Side-chain swaps in an antibody against an FDX-ACB domain

Our target is the FDX-ACB domain of the phenylalanine--tRNA ligase beta subunit from Rhodopirellula baltica: SSFPSIQRDLNLVLPESVRWNELAGLVRKAAKERLADLTYRETYRNEKVDGPNKKRVLFSMELQSQTETLSGGDADSIINELVASCEKQLEAVLLR

We start from this antibody Fv, numbered sequentially along each chain: VH: QVQLQESGPGLVKPSETLSLTCTVSGFDIRYYDWHWVRQAPGKGLEWLGVIDNNGKTDYNTPFTSRLTISVDTSKNQFSLKLSSVTAADTAVYYCARQYSVSLDHWGQGTLVTVSS VL: EIVLTQSPDFQSVTPKEKVTITCRASQSISILLHWYQQKPDQSPKLLIKHADVLASGIPSRFSGSGSGTDFTLTINSLEAEDAATYYCQQFFSRPWTFGQGTKLEIK

Folding the sequences together gives this model.
């Protein structure tokens, strides 16, 4: 695609037992053909804030349409749907 | 225990600026997005806008020329200014924390009356 | 802007009855809808997340369902303390919007 892409960085708190592939699967399902790239960045922990048996996963999504320039609002809707799915299926929560 | 508390004048004259502060205790303001929502007497809830942890704001369309939301991380506070008020701006004003994608903590609300 | 229309605006109810409140969106919003409860003279309280997930501390008599444009909040056996105004709220896109509210009173 020759249209510009939008990058979104996400930081999720989720149970230690959740595998990257599970999270990545939900990302692909939410973004579908608009997912140009998905990059794992870091896993880290803050037990004092998050409690035991939780980890934080930082990753980046590059979003792009084949037919138009995505707006920031379009990207936000994709992210909101992803986060809702992660909350329901993985017990995840979005951090900033 | 997270508490949000709105403060500011309860009475504002027409054409002046309504100014409110939300003081946050129990959590560091830098890690969340912070919203203002209002409710005119006897009416429903109206989303005004949000400020994120980088200071970026987004305002509901009718308020884009009159609304300013800002954050003071040193005081763990965020604020609202609404300029050129009229009687239509009389409402209870709530501050709220966004946790993940939900407004999970709300202040008690403060009534602001716009009257001569 | 996404408009949320609730039904009914007002309902008198008796304890132990099942109560159903609906919220209809002006466009599809997937499951990106929350419900809030506001008791008299209190601030709103998060009740249901993403259409059907109970918020922390919310009794199991509350449930939610729906996706797309049509959503339902159900109280299976009404308690007296459930007298409140209920609001749906979409977070599909900004500006975030609320339904006009449904007020429940105990008869």
């Amino acid at each position: 695609s020759s249209f510009p892409s939008i990058q979104r960085d996400l930081n999720l708190v989720l149970p230690e037992s959740v595998r990257w592939n599970e999270l990545a699967g939900l990302v692909r399902k939410a973004a579908k053909e608009r997912l140009a790239d998905l990059t794992y960045r870091e896993t880290y922990r803050n037990e004092k804030v998050d409690g035991p048996n939780k980890k934080r996963v930082l990753f980046s999504m590059e979003l792009q349409s084949q037919t138009e320039t995505l707006s920031g609002g379009d990207a936000d809707s994709i992210i909101n749907e992803l986060v809702a799915s992660c909350e329901k299926q993985l017990e995840a929560v979005l951090l900033r | 225990q997270v508490q949000l508390q709105e403060s500011g004048p309860g009475l504002v004259k027409p054409s002046e600026t309504l100014s409110l502060t939300c003081t946050v205790s129990g959590f560091d303001i830098r890690y969340y997005d912070w919203h203002w929502v209002r409710q005119a007497p006897g009416k429903g809830l109206e989303w005004l806008g949000v400020i994120d942890n980088n200071g970026k704001t987004d305002y509901n369309t009718p308020f884009t020329s009159r609304l300013t939301i800002s954050v003071d991380t040193s005081k763990n506070q965020f604020s609202l200014k609404l300029s050129s008020v009229t009687a239509a701006d009389t409402a209870v004003y709530y501050c709220a924390r966004q946790y993940s994608v939900s407004l999970d903590h709300w202040g008690q609300g403060t009534l602001v009356t716009v009257s001569s | 802007e996404i408009v949320l229309t609730q039904s009914p605006d007002f309902q008198s109810v008796t304890p132990k009855e099942k109560v159903t409140i609906t919220c209809r969106a002006s466009q599809s919003i997937s499951i990106l809808l929350h419900w809030y409860q506001q008791k008299p003279d209190q601030s709103p309280k998060l009740l249901i997340k993403h259409a059907d997930v109970l918020a922390s501390g919310i009794p199991s008599r509350f449930s939610g369902s729906g996706s797309g444009t049509d959503f339902t909040l159900t109280i299976n056996s009404l308690e007296a303390e459930d007298a409140a105004t209920y609001y749906c709220q979409q977070f599909f896109s900004r500006p975030w919007t609320f339904g006009q509210g449904t007020k429940l009173e105990i008869k």

The structures and binding effects that follow may be plausible, but all are computed and none is measured.

1. We begin with heavy-chain N53E in CDR-H2, where the asparagine rests against the target's Arg96. The predicted effect is strongly negative, and the starting sequence remains our working design. A glutamate beside an arginine looks like a ready-made salt bridge, yet the mutant cannot be placed reliably on the target. Perhaps this spot tolerates a neutral amide better than a negative charge.

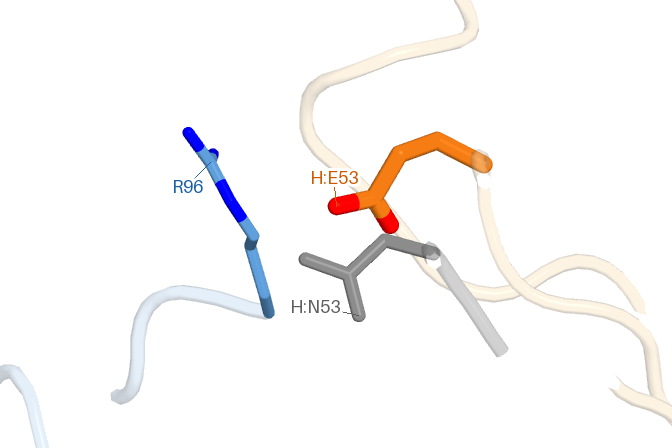
Heavy-chain N53E beside target Arg96, with the old side chain in gray, the new one in orange and the target in blue. In every panel, a dashed line is a polar contact in that particular model; the text follows the consensus of the predictions, so the two can differ.

2. Light-chain H50W changes a CDR-L2 histidine that touches the target's Ala84, Glu87 and Lys88 and hydrogen-bonds to Glu87. This swap is expected to hurt badly, so we keep the histidine. No trustworthy complex emerges. The likely trouble is that tryptophan's double ring needs more room than the target helix leaves, and may not reproduce the hydrogen bond.

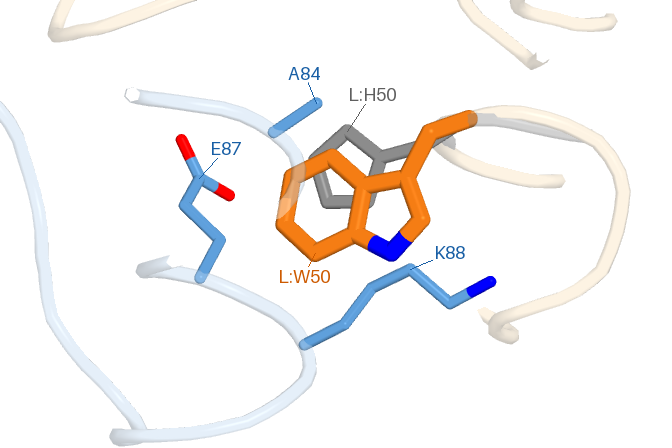
Light-chain H50W, overlaid on the earlier pose, with target Ala84, Glu87 and Lys88.

3. In CDR-H3 we have heavy-chain S100K. The serine lies against the target's Leu94 and hydrogen-bonds to its backbone, as well as to target Glu87. Lysine is heavily disfavored by the calculation and is dropped. The mutant has no dependable binding mode. Although lysine could in principle pair with Glu87, it is probably too long for a site so close to the target's backbone.

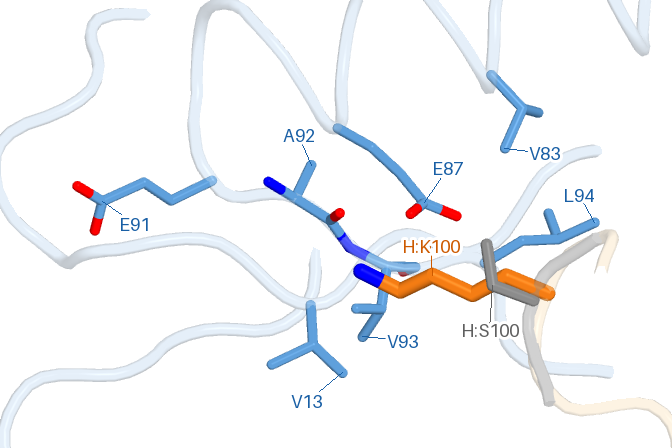
Heavy-chain S100K, overlaid on the earlier pose, among target residues including Val83, Glu87 and Leu94.

4. Heavy-chain D33Y replaces the CDR-H1 aspartate that forms a salt bridge with the target's Arg96. The swap is predicted to be harmful, and the aspartate stays. Tyrosine still leans against the arginine, but it carries no charge, and that contact seems a poor substitute for the ion pair.

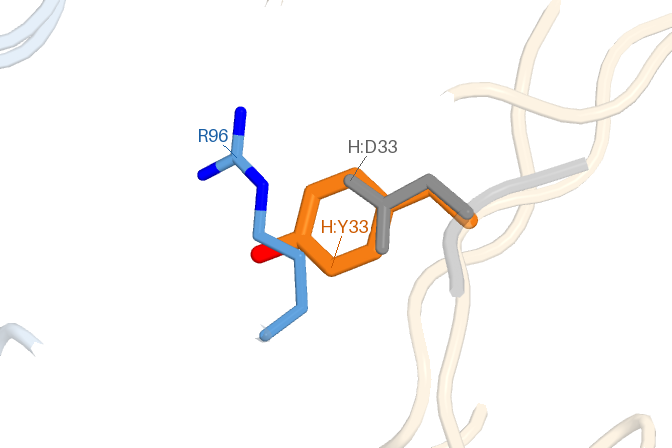
Heavy-chain D33Y next to target Arg96.

5. Now take light-chain F91D in CDR-L3. The phenylalanine touches the target's Asn80 and hydrogen-bonds to it through its own backbone. Here the predicted effect is negative, so the working design is unchanged. The antibody sits differently, and the aspartate finds no lasting partner on the target. Even a backbone bond can depend on the side chain, and the ring may be what holds this loop in position.

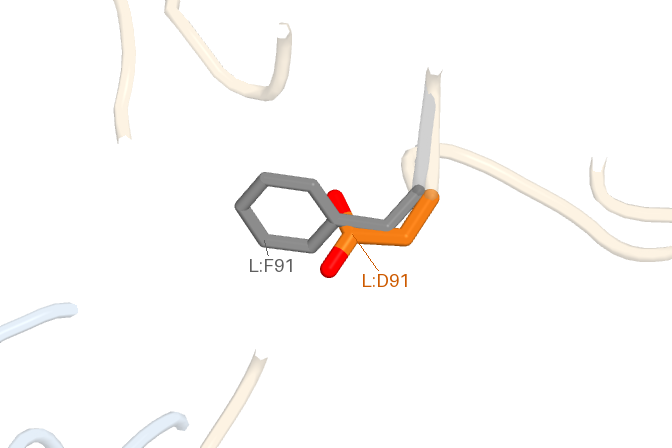
Light-chain F91D, with the old binder overlaid on the new pose and no target residue near enough to draw.

6. Heavy-chain N53D returns to the asparagine that lies against target Arg96, this time with an acid of nearly the same size. It is expected to hurt a great deal, and we retain the asparagine. Again there is no reliable complex to inspect. Since both acids fare so poorly, charge is a likelier culprit than length, possibly because heavy-chain Asp33 already supplies a negative charge at this arginine.

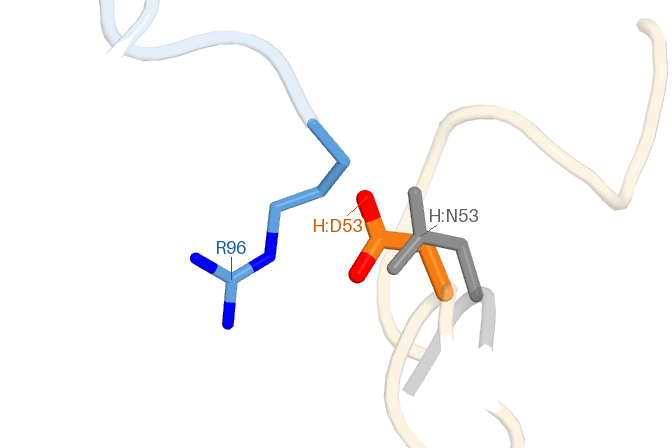
Heavy-chain N53D, overlaid on the earlier pose, with target Arg96.

7. With heavy-chain S100N we revisit the serine that bonds to the target's Glu87 and the backbone of Leu94. The swap is predicted to be helpful, and this mutant becomes the working design. Asparagine keeps both hydrogen bonds, adds one to the backbone of target Ala92, and nestles against Val83, Glu87 and Val93. Its compact amide can both donate and accept hydrogen bonds, which probably suits the exposed backbone of this target loop.

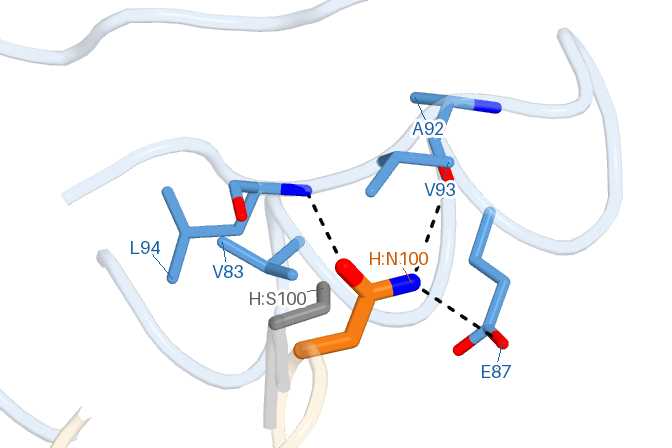
Heavy-chain S100N among target Val83, Glu87, Ala92, Val93 and Leu94.

8. Light-chain S93R alters a CDR-L3 serine that only grazes the target's Ser77. The calculation favors it, and we carry the arginine forward along with heavy-chain Asn100. The longer side chain reaches the target's Gly73 and Asp74, forming a salt bridge with Asp74 and a hydrogen bond with Ser77. The gain plausibly comes from engaging an acidic residue that serine cannot reach.

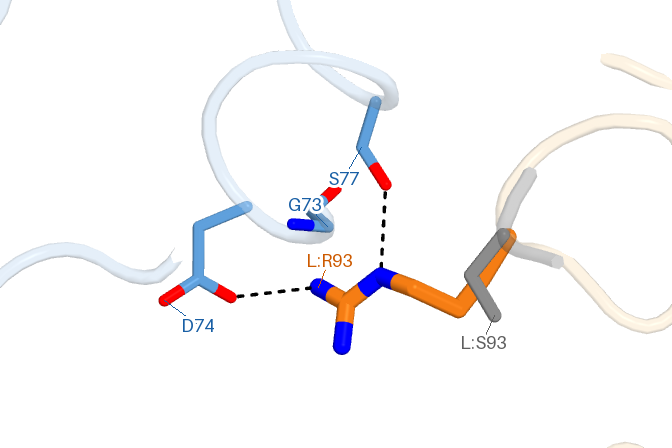
Light-chain S93R with target Gly73, Asp74 and Ser77.

9. Heavy-chain S102Y changes a CDR-H3 serine that has no consistent contact with the target. This one is expected to hurt, so the serine remains. The tyrosine touches and hydrogen-bonds to target Glu87, while heavy-chain Asn100 loses its packing against that same residue. It appears that the new contact disturbs a neighbor that is already well placed.

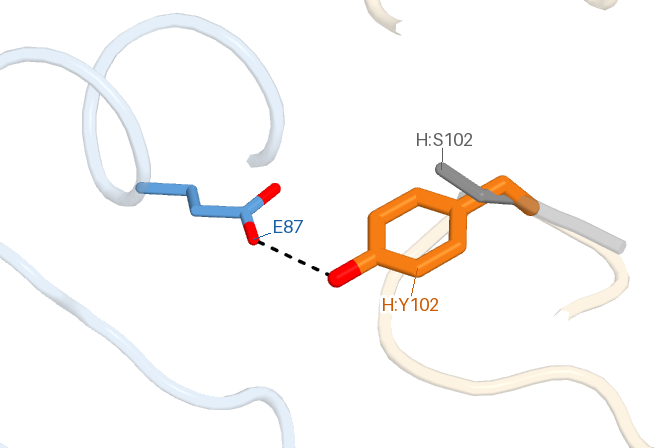
Heavy-chain S102Y beside target Glu87.

10. Next is heavy-chain N100E. The asparagine touches the target's Val83, Glu87 and Val93, with hydrogen bonds to Glu87 and the backbone of Ala92 and Leu94. Glutamate is predicted to be very harmful and is set aside. The calculation finds no convincing arrangement of the complex. Like lysine, glutamate may be too long, and it also trades a hydrogen-bond donor for a charge that should repel Glu87.

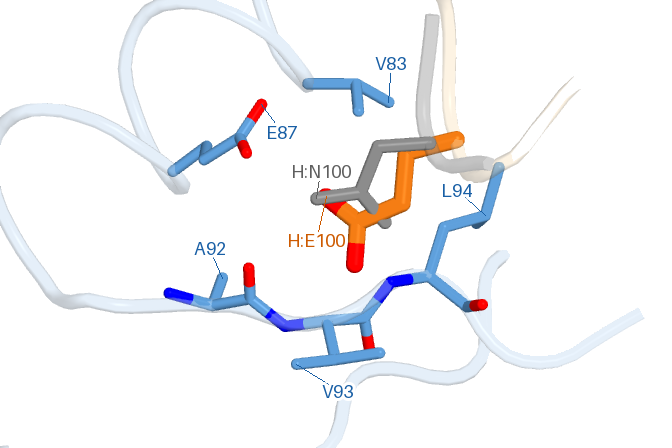
Heavy-chain N100E, overlaid on the earlier pose, with target Val83, Glu87 and Ala92 through Leu94.

11. Light-chain W96L shrinks a CDR-L3 residue that makes no sustained contact with the target. The predicted effect is positive, and leucine joins the working design. It has no regular target partner either, but contacts change elsewhere. Light-chain Ser30 now presses against target Glu81, and light-chain Ile31 and Leu32 against Ala84, while light-chain Phe91 gives up its packing with Asn80. The smaller residue may let CDR-L1 settle closer to the helix.

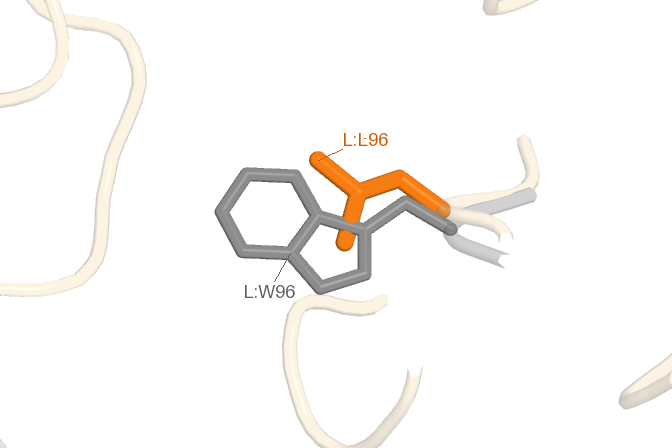
Light-chain W96L, with no target residue near enough to draw.

12. In the same loop comes light-chain F92P. The phenylalanine lies against the target's Ser77, and its backbone hydrogen-bonds to Ser77 and Asn80. Proline is strongly disfavored by the calculation, and we do not take it forward. No credible docked structure results. Proline lacks a backbone amide hydrogen and restricts the shape of a loop, and either property could undo those bonds.

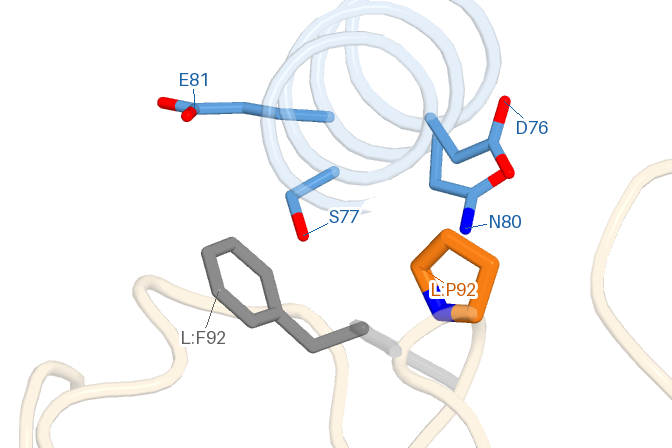
Light-chain F92P, overlaid on the earlier pose, with target Asp76, Ser77, Asn80 and Glu81.

13. Light-chain F92L replaces that same phenylalanine, with its contacts to target Ser77 and Asn80. The swap is predicted to be harmless but offers no clear gain, so phenylalanine stays. Leucine preserves both backbone bonds and the contact with Ser77. Elsewhere, light-chain Arg93 exchanges target Ser71 and Gly73 for Ser77, and light-chain His50 gains packing against Glu87. Backbone geometry seems to matter more here than an aromatic ring.

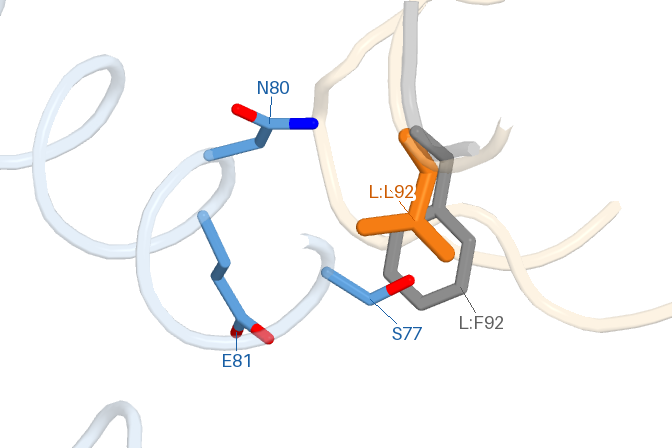
Light-chain F92L with target Ser77, Asn80 and Glu81.

14. Light-chain R93S restores the original serine. In the working design, the arginine touches the target's Gly73, forms a salt bridge with Asp74 and hydrogen-bonds to Ser71. The predicted effect is roughly neutral, and we keep the arginine. Serine merely brushes target Ser77, so the contacts do not explain why so little changes. The arginine's earlier benefit may matter less once light-chain Leu96 is present.

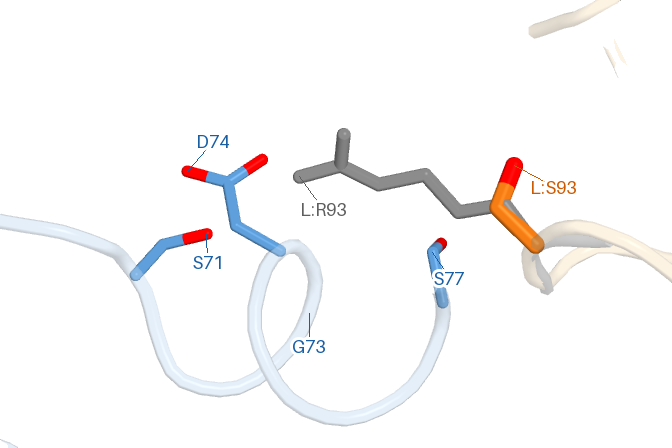
Light-chain R93S with target Ser71, Gly73, Asp74 and Ser77.

15. Over in CDR-L1, light-chain S30M changes a serine that touches and hydrogen-bonds to the target's Glu81. Methionine is expected to hurt severely, leaving the working design as it is. The mutant's position on the target is too uncertain to read. Presumably a long, nonpolar side chain both forfeits the hydrogen bond and crowds the glutamate.

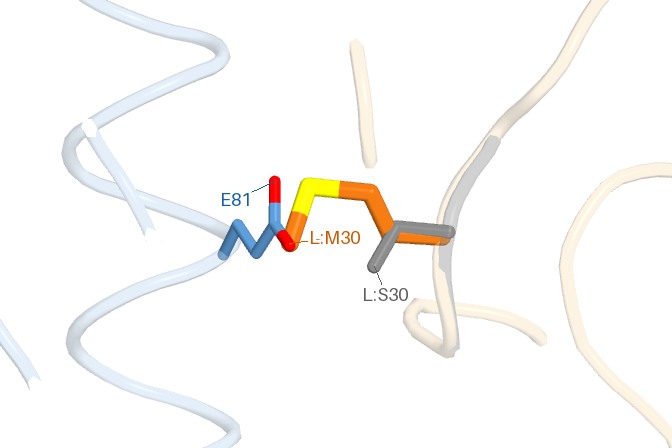
Light-chain S30M, overlaid on the earlier pose, with target Glu81.

16. Heavy-chain N100Y puts a ring where asparagine contacts target Val83 and bonds to Glu87 and the backbone of Ala92 and Leu94. The predicted effect is sharply negative, and asparagine is retained. Tyrosine touches the target's Val83, Glu87 and Val93 but makes none of those hydrogen bonds. Light-chain Arg93 also loses its bond to target Ser71 and its packing with Asp74. As with lysine and glutamate, the side chain is probably too large for this polar network.

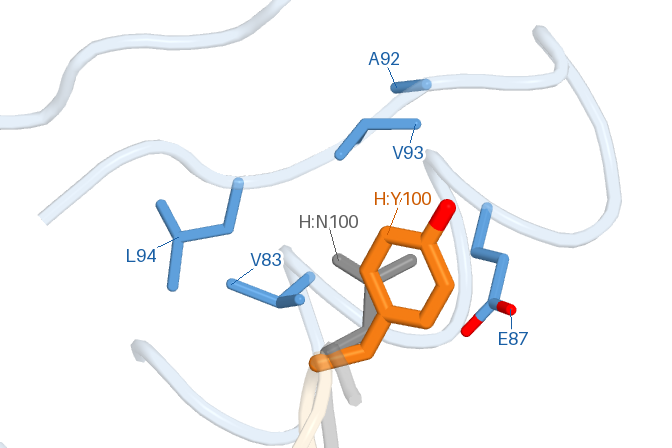
Heavy-chain N100Y among target Val83, Glu87, Ala92, Val93 and Leu94.

17. Light-chain D52S replaces the CDR-L2 aspartate that forms a salt bridge with the target's Lys88. The swap is predicted to be very harmful, so we keep the aspartate. Serine holds no stable contact with the target, and the antibody shifts, which suggests that this charge pair helps fix its position along the helix.

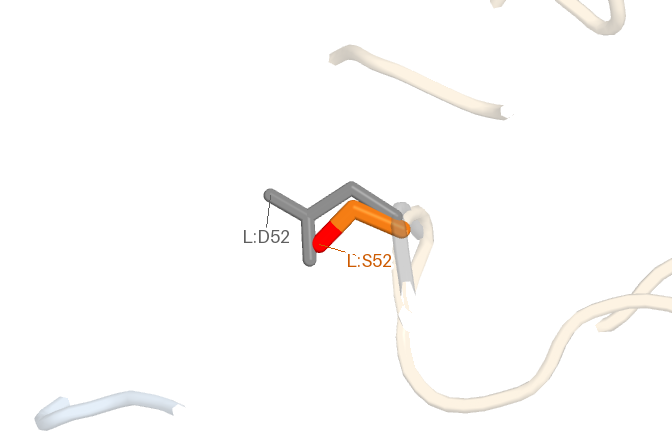
Light-chain D52S, with the old binder overlaid on the new pose and no target residue near enough to draw.

The best design overall carries heavy-chain S100N with light-chain S93R and W96L. It has a confidently modelled interface and is strongly favored over the start by the calculation: VH: QVQLQESGPGLVKPSETLSLTCTVSGFDIRYYDWHWVRQAPGKGLEWLGVIDNNGKTDYNTPFTSRLTISVDTSKNQFSLKLSSVTAADTAVYYCARQYNVSLDHWGQGTLVTVSS VL: EIVLTQSPDFQSVTPKEKVTITCRASQSISILLHWYQQKPDQSPKLLIKHADVLASGIPSRFSGSGSGTDFTLTINSLEAEDAATYYCQQFFRRPLTFGQGTKLEIK

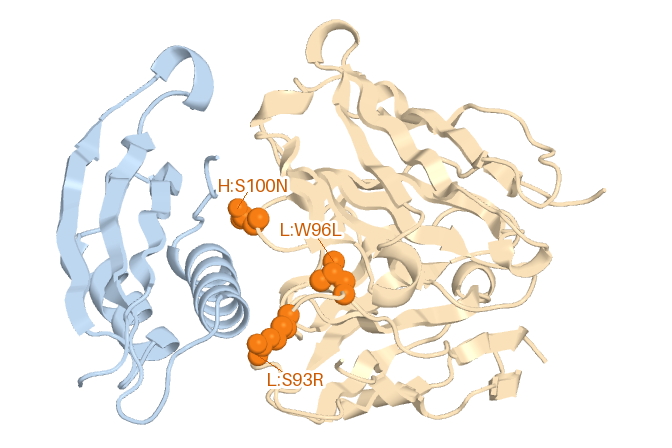
The whole final complex, with the target in pale blue, the binder in pale orange and the side chains changed by heavy-chain S100N and light-chain S93R and W96L as orange spheres.

So what does this target want from a binder? The predictions favor a compact, neutral, polar side chain at heavy-chain position 100, with asparagine the best of those tried, linking target Glu87 to the loop backbone at Ala92 and Leu94. They favor acids at heavy-chain position 33 and light-chain position 52, opposite the target's Arg96 and Lys88, but a neutral asparagine at heavy-chain position 53.

Along the target helix, they favor light-chain Ser30 and His50 as hydrogen-bond partners for Glu81 and Glu87. The CDR-L3 backbone should meet the target's Ser77 and Asn80, with phenylalanine at light-chain position 91 and either phenylalanine or leucine at 92. Leucine is preferred to tryptophan at light-chain position 96, apparently for indirect reasons, while light-chain Arg93 looks optional in the final setting.

The calculation argues against long or bulky residues at heavy-chain position 100 and light-chain positions 30 and 50, tyrosine at heavy-chain position 102, and proline at light-chain position 92. It also cautions against adding a charge simply because its opposite lies nearby.